# Shaping a nanobody interface against an actinomycete oxidoreductase

The target is an NAD(P)H-dependent oxidoreductase from Actinomycetes, or possibly one domain of it: MTHVHVVYAHPSEQGFTREVLGAFLSGLDEAGLTYTLSDLYAMDFRSELTRAEYERESGHRTDVPVPEDIAAEHAKLAAADVWVFLYPVWWADCPARLKGWFDRVWTVGFAYKPAGVCVARKALVLCTAGYSIADLEASGATRR

The starting binder is a nanobody: EVQLVESGGGLVQAGGSLRLSCVASGIGANLNYMAWYRQPPGNERDWVATIVYNYPTYADSVKGRFTVSRDNAKNTLYLQMNSLEPEDTATYYCWDFLNGIWGQGTLVTVSS

Predicted structure:
């Protein structure tokens, strides 16, 4: 059975991005797929890499445990066949909290070297925007 | 290459206990990203427990009854199974999800 992990990053409990999440999860249920969810704002997920986390990374210290919250994310990612990232586009990019999730989760010994550590799976990005393509093109945001 | 060998399975009465072992060997073997799965007769593999470094998690059906632990000096992962029920009858597998390696499995049979 296919299992999906969804990483969701939006601060509001209402609005279009939240509705997209609801519809997506309902679609998984209807397809008979299981899922787990990391709702980064509901989790109050800490987005800033600490000095200790940086030193673990720069020293390639896979013998030093990752923080508990990162270990939980690793377990959810590893259990999934498909990773889904669902977020609003802010300033032509993802929210800072999602960027911080990548900074803290993409660790040595899990996501990259030593060899044989990274497990590549299928990934899907679902993002929402508050501007039409015409609005963005008029501003020049999409042409550069 | 990494290899995993499970042991400790067998026949036990309902209410009893067993401890399963999973020994890891080979270049690159470590126990930082491990899981236990089980396959009941005629069914798909079901997740039982995961341990990342020192942080175990458990399926609801086994929470409070099963405990994952490891001995890094022996490169061995353990699954302590208490208060066993007939529904726990399955072949149990350890899985190194970092290297994508499964063990061969060990059969646990719980009689009523």
């Amino acid at each position: 059975m296919t299992h999906v992990h969804v990483v969701y990053a939006h601060p509001s409990e209402q609005g279009f991005t939240r509705e997209v999440l609801g519809a997506f999860l309902s679609g998984l249920d209807e397809a008979g797929l299981t899922y787990t969810l990391s709702d980064l704002y509901a989790m109050d997920f800490r987005s800033e890499l600490t000095r200790a986390e940086y030193e673990r990374e720069s020293g390639h210290r896979t013998d030093v445990p990752v923080p508990e919250d990162i270990a939980a994310e690793h377990a959810k990612l590893a259990a999934a066949d498909v990773w889904v990232f669902l977020y609003p586009v802010w300033w032509a990019d993802c929210p800072a909290r999602l960027k911080g999730w990548f900074d803290r989760v993409w660790t040595v010994g899990f996501a990259y070297k030593p060899a044989g550590v990274c497990v590549a799976r299928k990934a899907l990005v679902l993002c929402t925007a508050g501007y039409s393509i015409a609005d963005l093109e008029a501003s020049g945001a999409t042409r550069r | 290459e990494v290899q995993l060998v499970e042991s400790g399975g067998g026949l036990v009465q309902a209410g009893g206990s067993l401890r399963l072992s999973c020994v890891a060997s080979g270049i690159g073997a470590n126990l930082n990203y491990m899981a236990w799965y089980r396959q009941p007769p005629g069914n798909e593999r079901d997740w039982v427990a995961t341990i990342v470094y020192n942080y175990p998690t458990y399926a609801d059906s086994v929470k409070g009854r099963f405990t994952v632990s490891r001995d890094n000096a022996k490169n061995t992962l353990y699954l302590q199974m208490n208060s066993l029920e007939p529904e726990d009858t399955a072949t149990y597998y350890c899985w190194d999800f970092l290297n994508g390696i499964w063990g061969q499995g060990t059969l646990v049979t719980v009689s009523s």

The site centres on a target helix carrying Ala71, His74, Ala75 and Ala78, flanked by loops bearing Pro65, Val66 and Phe110. Alanine-rich surfaces offer little side-chain polarity, whereas histidine and exposed backbone can form hydrogen bonds. The nanobody approaches with all three complementarity-determining regions (CDRs): Tyr33 from CDR1, Val52, Tyr53 and Tyr55 from CDR2, and Phe97 and Leu98 from CDR3. Numbering is sequential along each chain and follows no antibody scheme.

All structures and binding outcomes here are computed predictions, with no affinity measurements behind them. Each round alters the current lead, initially the starting nanobody, and is compared with it.

## Round 1

Gly28Asp/Thr57Leu/Gly100Gln changes one residue in each CDR, none of which has a lasting contact with the target.

Predicted binding is improved, and the variant becomes the current lead. Leu57 lies against target Ala75 and Lys76, while Asp28 and Gln100 stay unengaged. Binder Trp47, Thr50 and Val52 gain contacts with target Ala79, Ala75 and His74, respectively; Tyr55 loses target Pro67, and Leu98 loses target Phe110. Wider nonpolar coverage of the helix plausibly helps, although no single substitution can be credited.

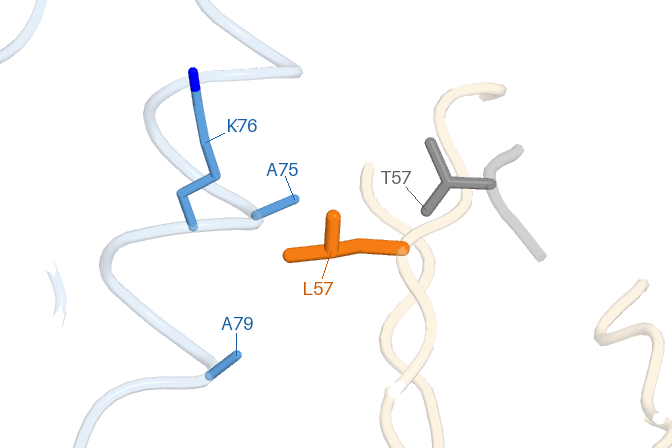
Thr57Leu beside target Ala75, Lys76 and Ala79, with the old side chain in gray, the new one in orange and target residues in blue. Here and below, any dashes link polar atoms that lie close in one sampled model; some don't hold up in repeat predictions, and the text doesn't count them.

## Round 2

Tyr33Lys/Thr50Lys/Val52Ala replaces three contact residues. Tyr33 hydrogen-bonds to target His74 and packs against it and Phe110. Thr50 touches target Ala75, and Val52 covers target Ala71, His74 and Ala75.

The variant is far inferior by the score and is discarded. No reliable docking arrangement emerges. Adding two charges to a largely nonpolar interface while shrinking the valine probably undermines the packing.

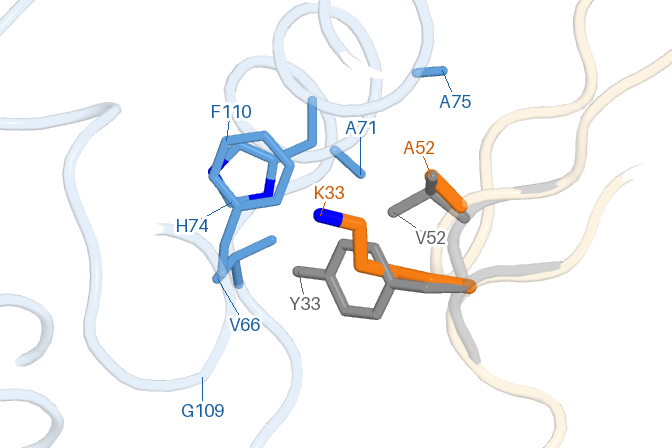
Tyr33Lys and Val52Ala near target Ala71, His74, Ala75 and Phe110, with the variant overlaid on the lead's pose.

## Round 3

Tyr55Arg exchanges an aromatic ring that now rests on target Ala71, Ala72 and Ala75 for a flexible, charged side chain.

This change alone is predicted to diminish binding sharply, so Tyr55 stays. The model cannot place the variant with confidence. A ring probably covers the alanine methyl groups better than arginine can, and nearby target acids such as Glu68 apparently do not compensate.

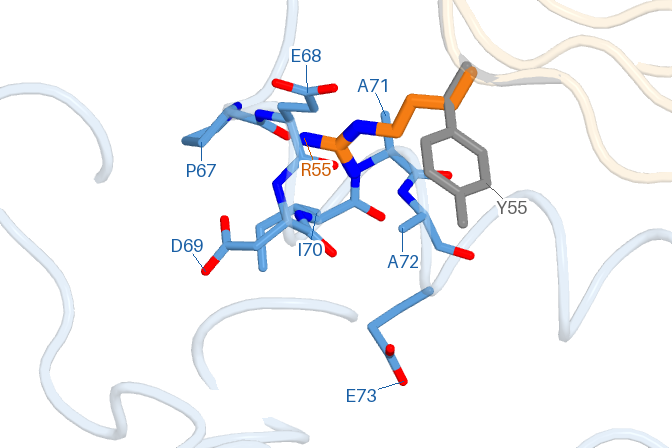
Tyr55Arg near target Glu68, Ala71 and Ala72, with the variant overlaid on the lead's pose.

## Round 4

In Asp28Ser/Leu57Phe/Leu98Asn, the outgoing Asp28 has no steady partner, Leu57 touches target Ala75 and Lys76, and Leu98 touches target Ala115.

Predicted binding is essentially unchanged, and the current lead is retained. Phe57 covers target Ala71, Ala72 and Ala75, Asn98 meets target Val117, and Ser28 remains free. Binder Tyr33 and Tyr55 pick up target Val117 and Pro67, but Trp47, Val52 and Tyr55 lose target Ala79, His74 and Ala72, respectively. The gains and losses seem to cancel.

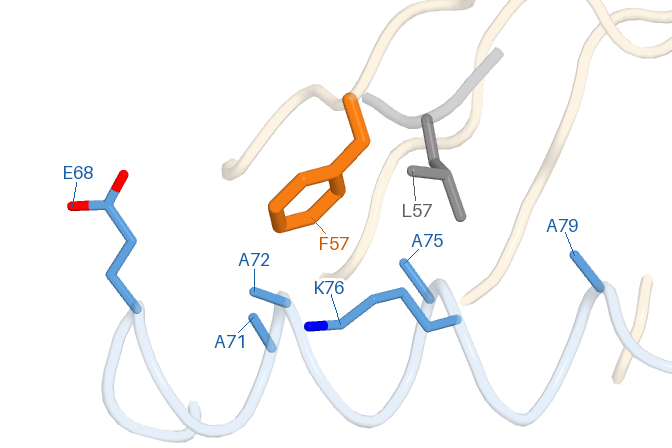
Leu57Phe beside target Ala71, Ala72, Ala75 and Lys76.

## Round 5

Tyr33Ile/Tyr53Ile/Leu98Arg alters the residue bonded to target His74, the ring lying on target Pro65 and Val66, and the leucine beside target Ala115.

The modelled interface deteriorates severely, and the substitutions are dropped. No dependable pose is found. Isoleucine preserves hydrophobicity but has neither tyrosine's reach nor its hydroxyl, which may matter; the new charge at 98 could also contribute.

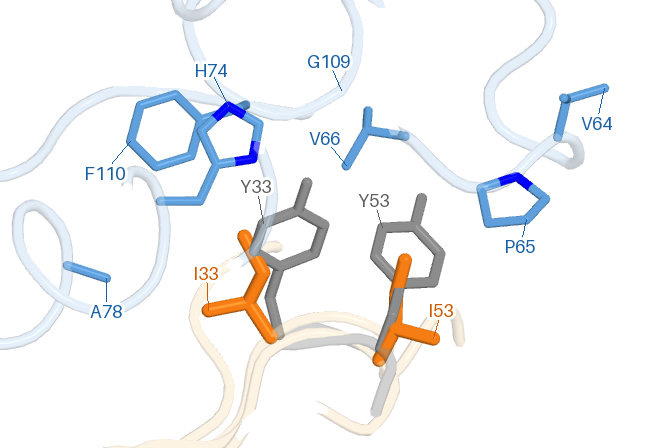
Tyr53Ile and Tyr33Ile with target Pro65, Val66, His74 and Phe110.

## Round 6

Thr50Gly/Tyr53Arg/Leu98Ile acts on binder contacts with target Ala75, the Pro65–Val66 loop and Ala115, respectively.

The result is expected to be a much weaker binder and is set aside. It docks differently: Ile98 meets target Leu124 and Leu126, Gly50 only grazes target Phe16, and Arg53 has no steady partner. Losing CDR2 packing may release the nanobody from its original site.

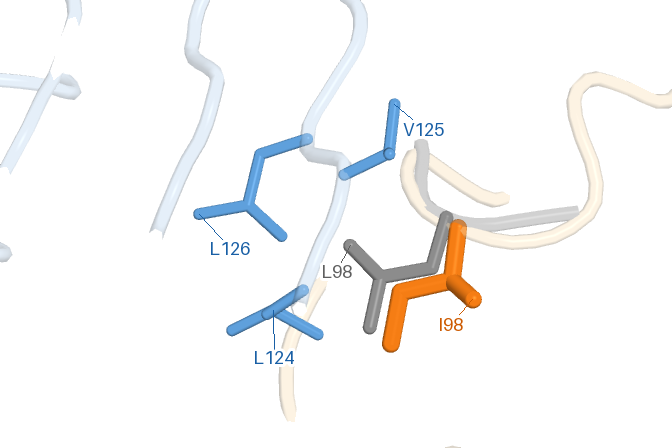
Leu98Ile near target Leu124, Val125 and Leu126, with the lead overlaid on the variant's pose.

## Round 7

Tyr33Gln/Tyr55Arg replaces the rings that contact target His74 and Phe110 on one side and target Ala71, Ala72 and Ala75 on the other.

Predicted binding is greatly reduced, leaving the current lead in place. The variant's position on the target is uncertain. Because Tyr55Arg had this effect alone, the round says little about glutamine at 33.

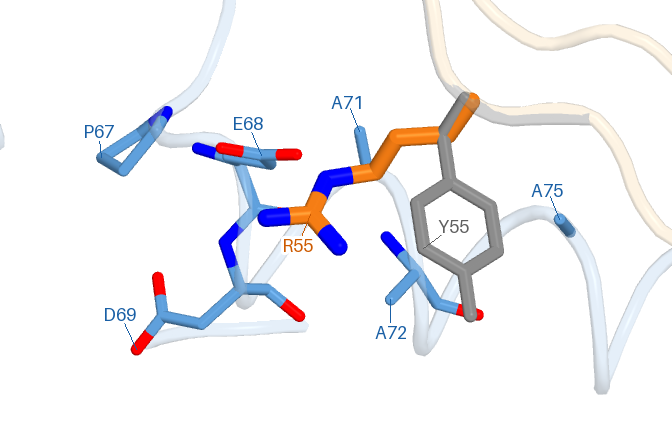
Tyr55Arg near target Ala71, Ala72 and Ala75, with the variant overlaid on the lead's pose.

## Round 8

Tyr53Gln puts a slimmer, neutral amide in place of the ring that packs against target Pro65 and Val66.

The substitution is predicted to boost binding and joins the current lead. Gln53 still touches target Pro65 and now hydrogen-bonds to the backbone of target Val66. Since nothing else is substituted, the gain belongs to this position, and it likely comes from pairing the amide with an exposed peptide group.

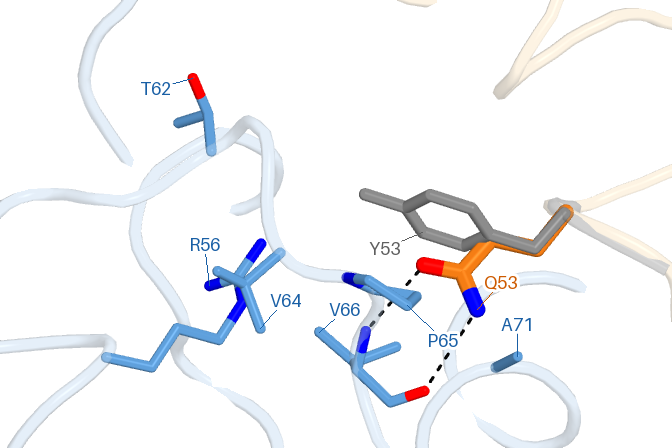
Tyr53Gln beside target Val64, Pro65, Val66 and Ala71.

## Round 9

Val52Tyr enlarges the compact side chain seated among target Ala71, His74 and Ala75.

By the score, the variant is markedly inferior, and valine is kept. No credible complex is obtained. Valine sits close against the helix, so a tyrosine ring probably lacks room and pushes the neighbouring contacts apart.

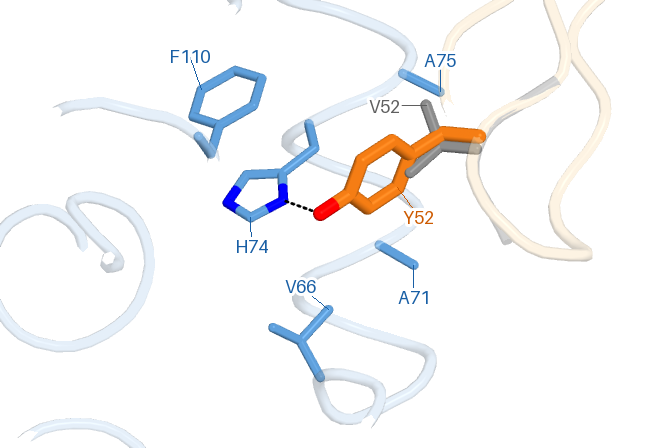
Val52Tyr with target Ala71, His74 and Ala75.

## Round 10

Val52Ile/Phe97Met/Leu98Ile keeps all three positions hydrophobic. Val52 sits on target Ala71, His74 and Ala75, Phe97 touches target Ala78, and Leu98 by now only brushes target Gly109.

The modelled interface deteriorates greatly, and none of the changes is kept. Yet Ile52 and Met97 retain their predecessors' partners, and Ile98 lightly touches target Val117. The contacts do not explain the loss.

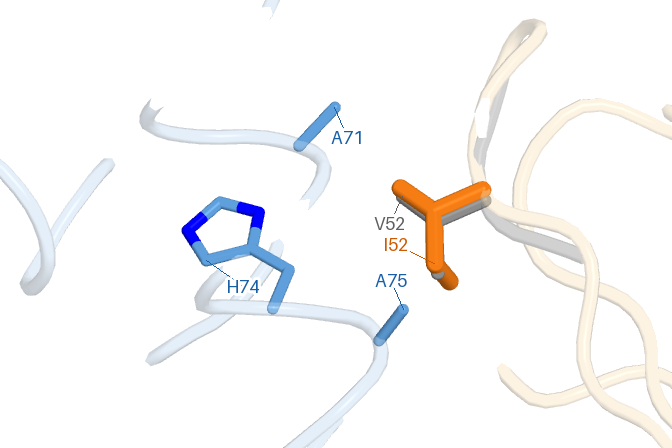
Val52Ile against target Ala71, His74 and Ala75.

## Round 11

Tyr33Phe/Gln100His removes the hydroxyl from the ring that contacts target His74 and Phe110, and changes a glutamine that skims target Gly116 and Val117.

A weaker binder is expected, so the current lead stands. Phe33 packs against target His74, Ala78, Phe110 and Val117 but makes no hydrogen bond, while His100 remains as marginal as glutamine. The missing bond to His74 is the likelier cause, though the two substitutions are not separated.

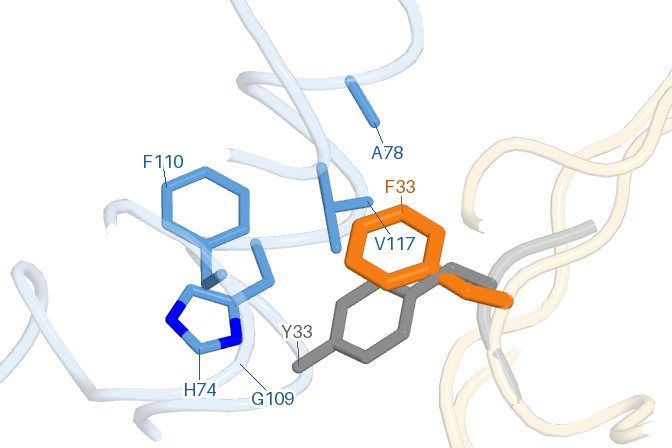
Tyr33Phe among target His74, Ala78, Phe110 and Val117.

## Round 12

Tyr33Ile/Gln53Ala substitutes nonpolar side chains for those that hydrogen-bond to target His74 and the target Val66 backbone.

Predicted binding is strongly reduced, and the pair is rejected. The pose shifts, with Ile33 holding only target Phe110 and Ala53 disengaged. In CDR3, Phe97 and Leu98 reach target Arg121 and Gly109, and Asn99 hydrogen-bonds to target Lys113. These additions apparently cannot replace the original polar anchors.

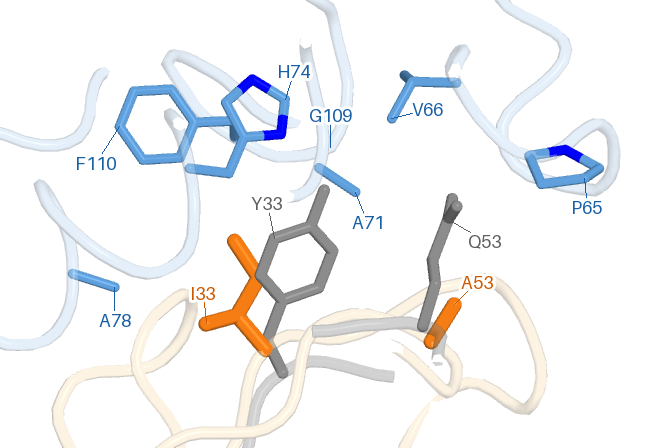
Tyr33Ile and Gln53Ala with target Pro65, Val66, His74 and Phe110.

## Round 13

Tyr33Asn/Tyr55Asn/Leu57Phe changes the ring at target His74 and Phe110, the ring over target Ala71, Ala72 and Ala75, and the leucine on target Ala75 and Lys76.

The combination is predicted to diminish binding heavily and goes no further. The model settles on no trustworthy orientation. Phe57 was tolerated in round 4, so suspicion falls on the short, polar asparagines, which offer little surface for packing.

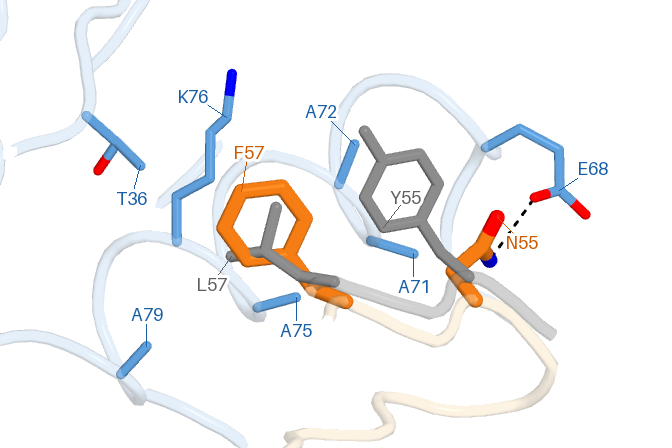
Tyr55Asn and Leu57Phe near target Ala71, Ala72, Ala75 and Lys76.

## Round 14

Pro56Thr/Leu57Tyr replaces a proline with no lasting target contact and the adjacent leucine on target Ala75 and Lys76.

This variant is far inferior by the score and is not adopted. Tyr57 touches target Thr36 instead of the helix, and Thr56 finds no partner. Ring size alone seems an unlikely cause, given round 4. The added hydroxyl may fit poorly, or losing proline may loosen CDR2.

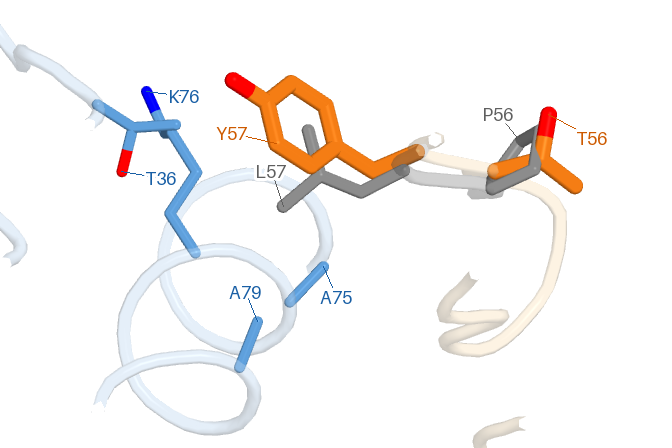
Leu57Tyr and Pro56Thr with target Thr36, Ala75 and Lys76.

## Round 15

Tyr33Thr retains a hydroxyl but removes the ring that spans target His74 and Phe110.

The modelled interface deteriorates, and Tyr33 remains. Thr33 touches target Phe110 but loses His74. As the pose shifts, binder Gln53, Phe97 and Leu98 gain packing against target Val66, Val119 and Gly109, respectively. Together with round 11, this suggests that position 33 needs both a hydroxyl and the reach to deliver it.

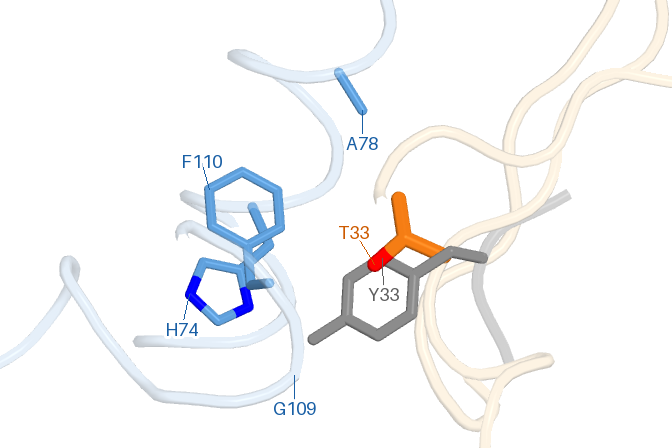
Tyr33Thr near target His74, Ala78 and Phe110.

## Round 16

Thr50Trp/Phe97Tyr enlarges the residue on target Ala75 and adds a hydroxyl to the ring on target Ala78.

The variant is expected to be a stronger binder and becomes the current lead. Trp50 covers target Ala78 and Ala79, while Tyr97 packs against target Phe110 and hydrogen-bonds to its backbone. The substitutions may cooperate, with the indole taking over Ala78 as the tyrosine engages the loop, but their separate contributions are unknown.

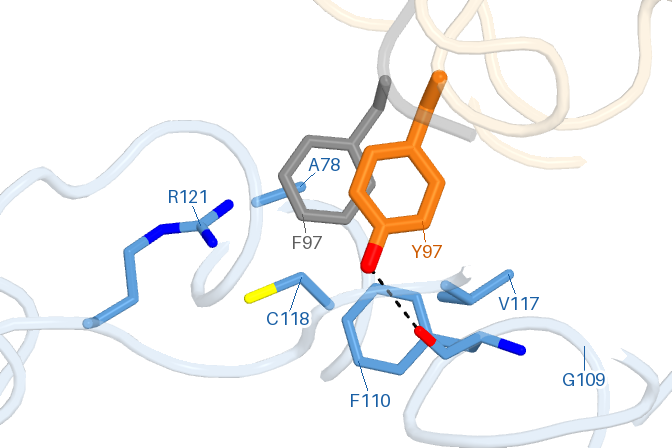
Phe97Tyr with target Ala78, Gly109, Phe110 and Val117.

## Round 17

Trp50Leu/Val52Gln shrinks the side chain over target Ala78 and Ala79 and makes the one on target Ala71, His74 and Ala75 polar.

Predicted binding is reduced by a wide margin, so the current lead is unaltered. No convincing pose results. Leucine offers less surface than tryptophan, and glutamine may bury an unpaired amide against the helix; either could be responsible.

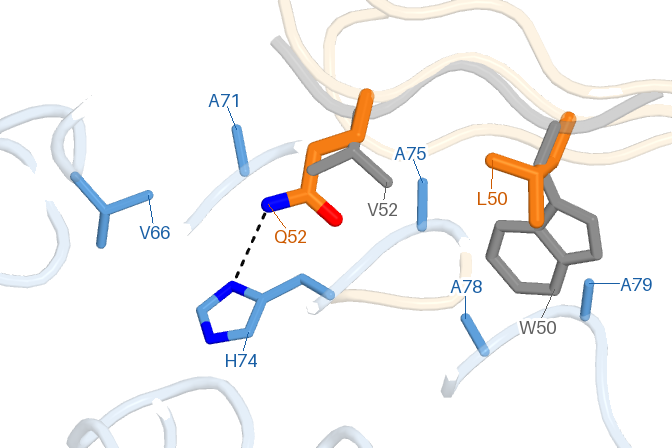
Val52Gln and Trp50Leu along target Ala71, His74, Ala75, Ala78 and Ala79.

## Round 18

Tyr33Trp/Val52Ile/Gln53Lys enlarges the residues at target His74 and Phe110 and at target Ala71, His74 and Ala75. It also replaces the glutamine that touches target Pro65 and Ala71 and bonds to the Val66 backbone.

A far weaker binder is expected, and the variant is discarded. Its placement cannot be predicted reliably. Crowding around target His74 and disruption of the hydrogen bonds are both plausible causes.

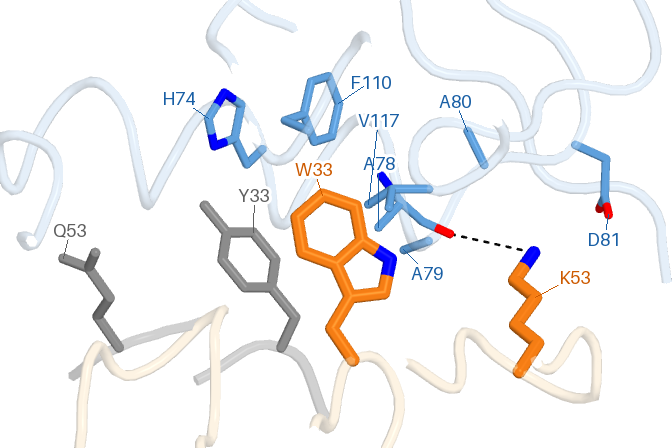
Tyr33Trp and Gln53Lys with target His74, Ala78 and Phe110.

## What this target wants from a binder

The best design is the lead from round 16: EVQLVESGGGLVQAGGSLRLSCVASGIDANLNYMAWYRQPPGNERDWVAWIVQNYPLYADSVKGRFTVSRDNAKNTLYLQMNSLEPEDTATYYCWDYLNQIWGQGTLVTVSS

It carries Gly28Asp/Thr50Trp/Tyr53Gln/Thr57Leu/Phe97Tyr/Gly100Gln from rounds 1, 8 and 16. It is far superior to the starting nanobody by the score, and its interface is modelled with confidence.

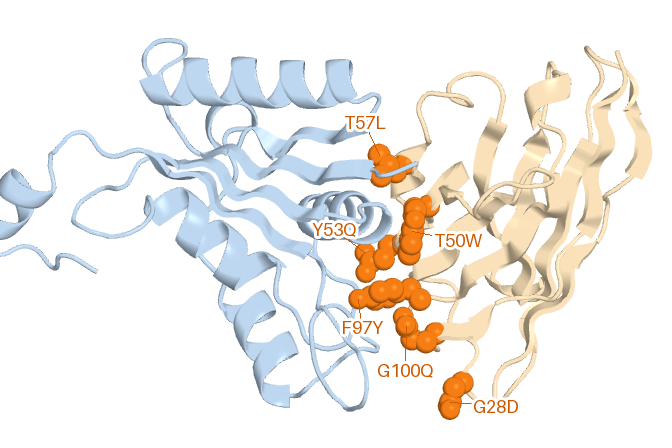
The whole final complex, with the target in pale blue, the binder in pale orange and side chains that differ from the start as orange spheres.

The predictions favor nonpolar coverage of the target's alanine-rich helix. Compact Val52 sits among target Ala71, His74 and Ala75, Tyr55 lays a ring over target Ala71, Ala72 and Ala75, and Leu57 covers target Ala75 and Lys76. Further along, the broad Trp50 rests on target Ala78 and Ala79, and framework Trp47 meets target His3 and Ala79.

Around this patch, the predictions favor neutral side chains that both pack and hydrogen-bond: Tyr33 to target His74, Gln53 to the target Val66 backbone, and Tyr97 to the target Phe110 backbone. Single substitutions support Tyr33, Val52, Gln53 and Tyr55, whereas Trp50, Leu57 and Tyr97 enter only in combinations. Binder positions 28, 98 and 100 contribute little direct contact.

The clearest changes to avoid are a bulky ring at 52, arginine at 55 and a short side chain at 33. Every variant that replaces Tyr33 or Val52, removes Pro56, or introduces lysine or arginine is predicted to bind more weakly, although most of these carry other substitutions too.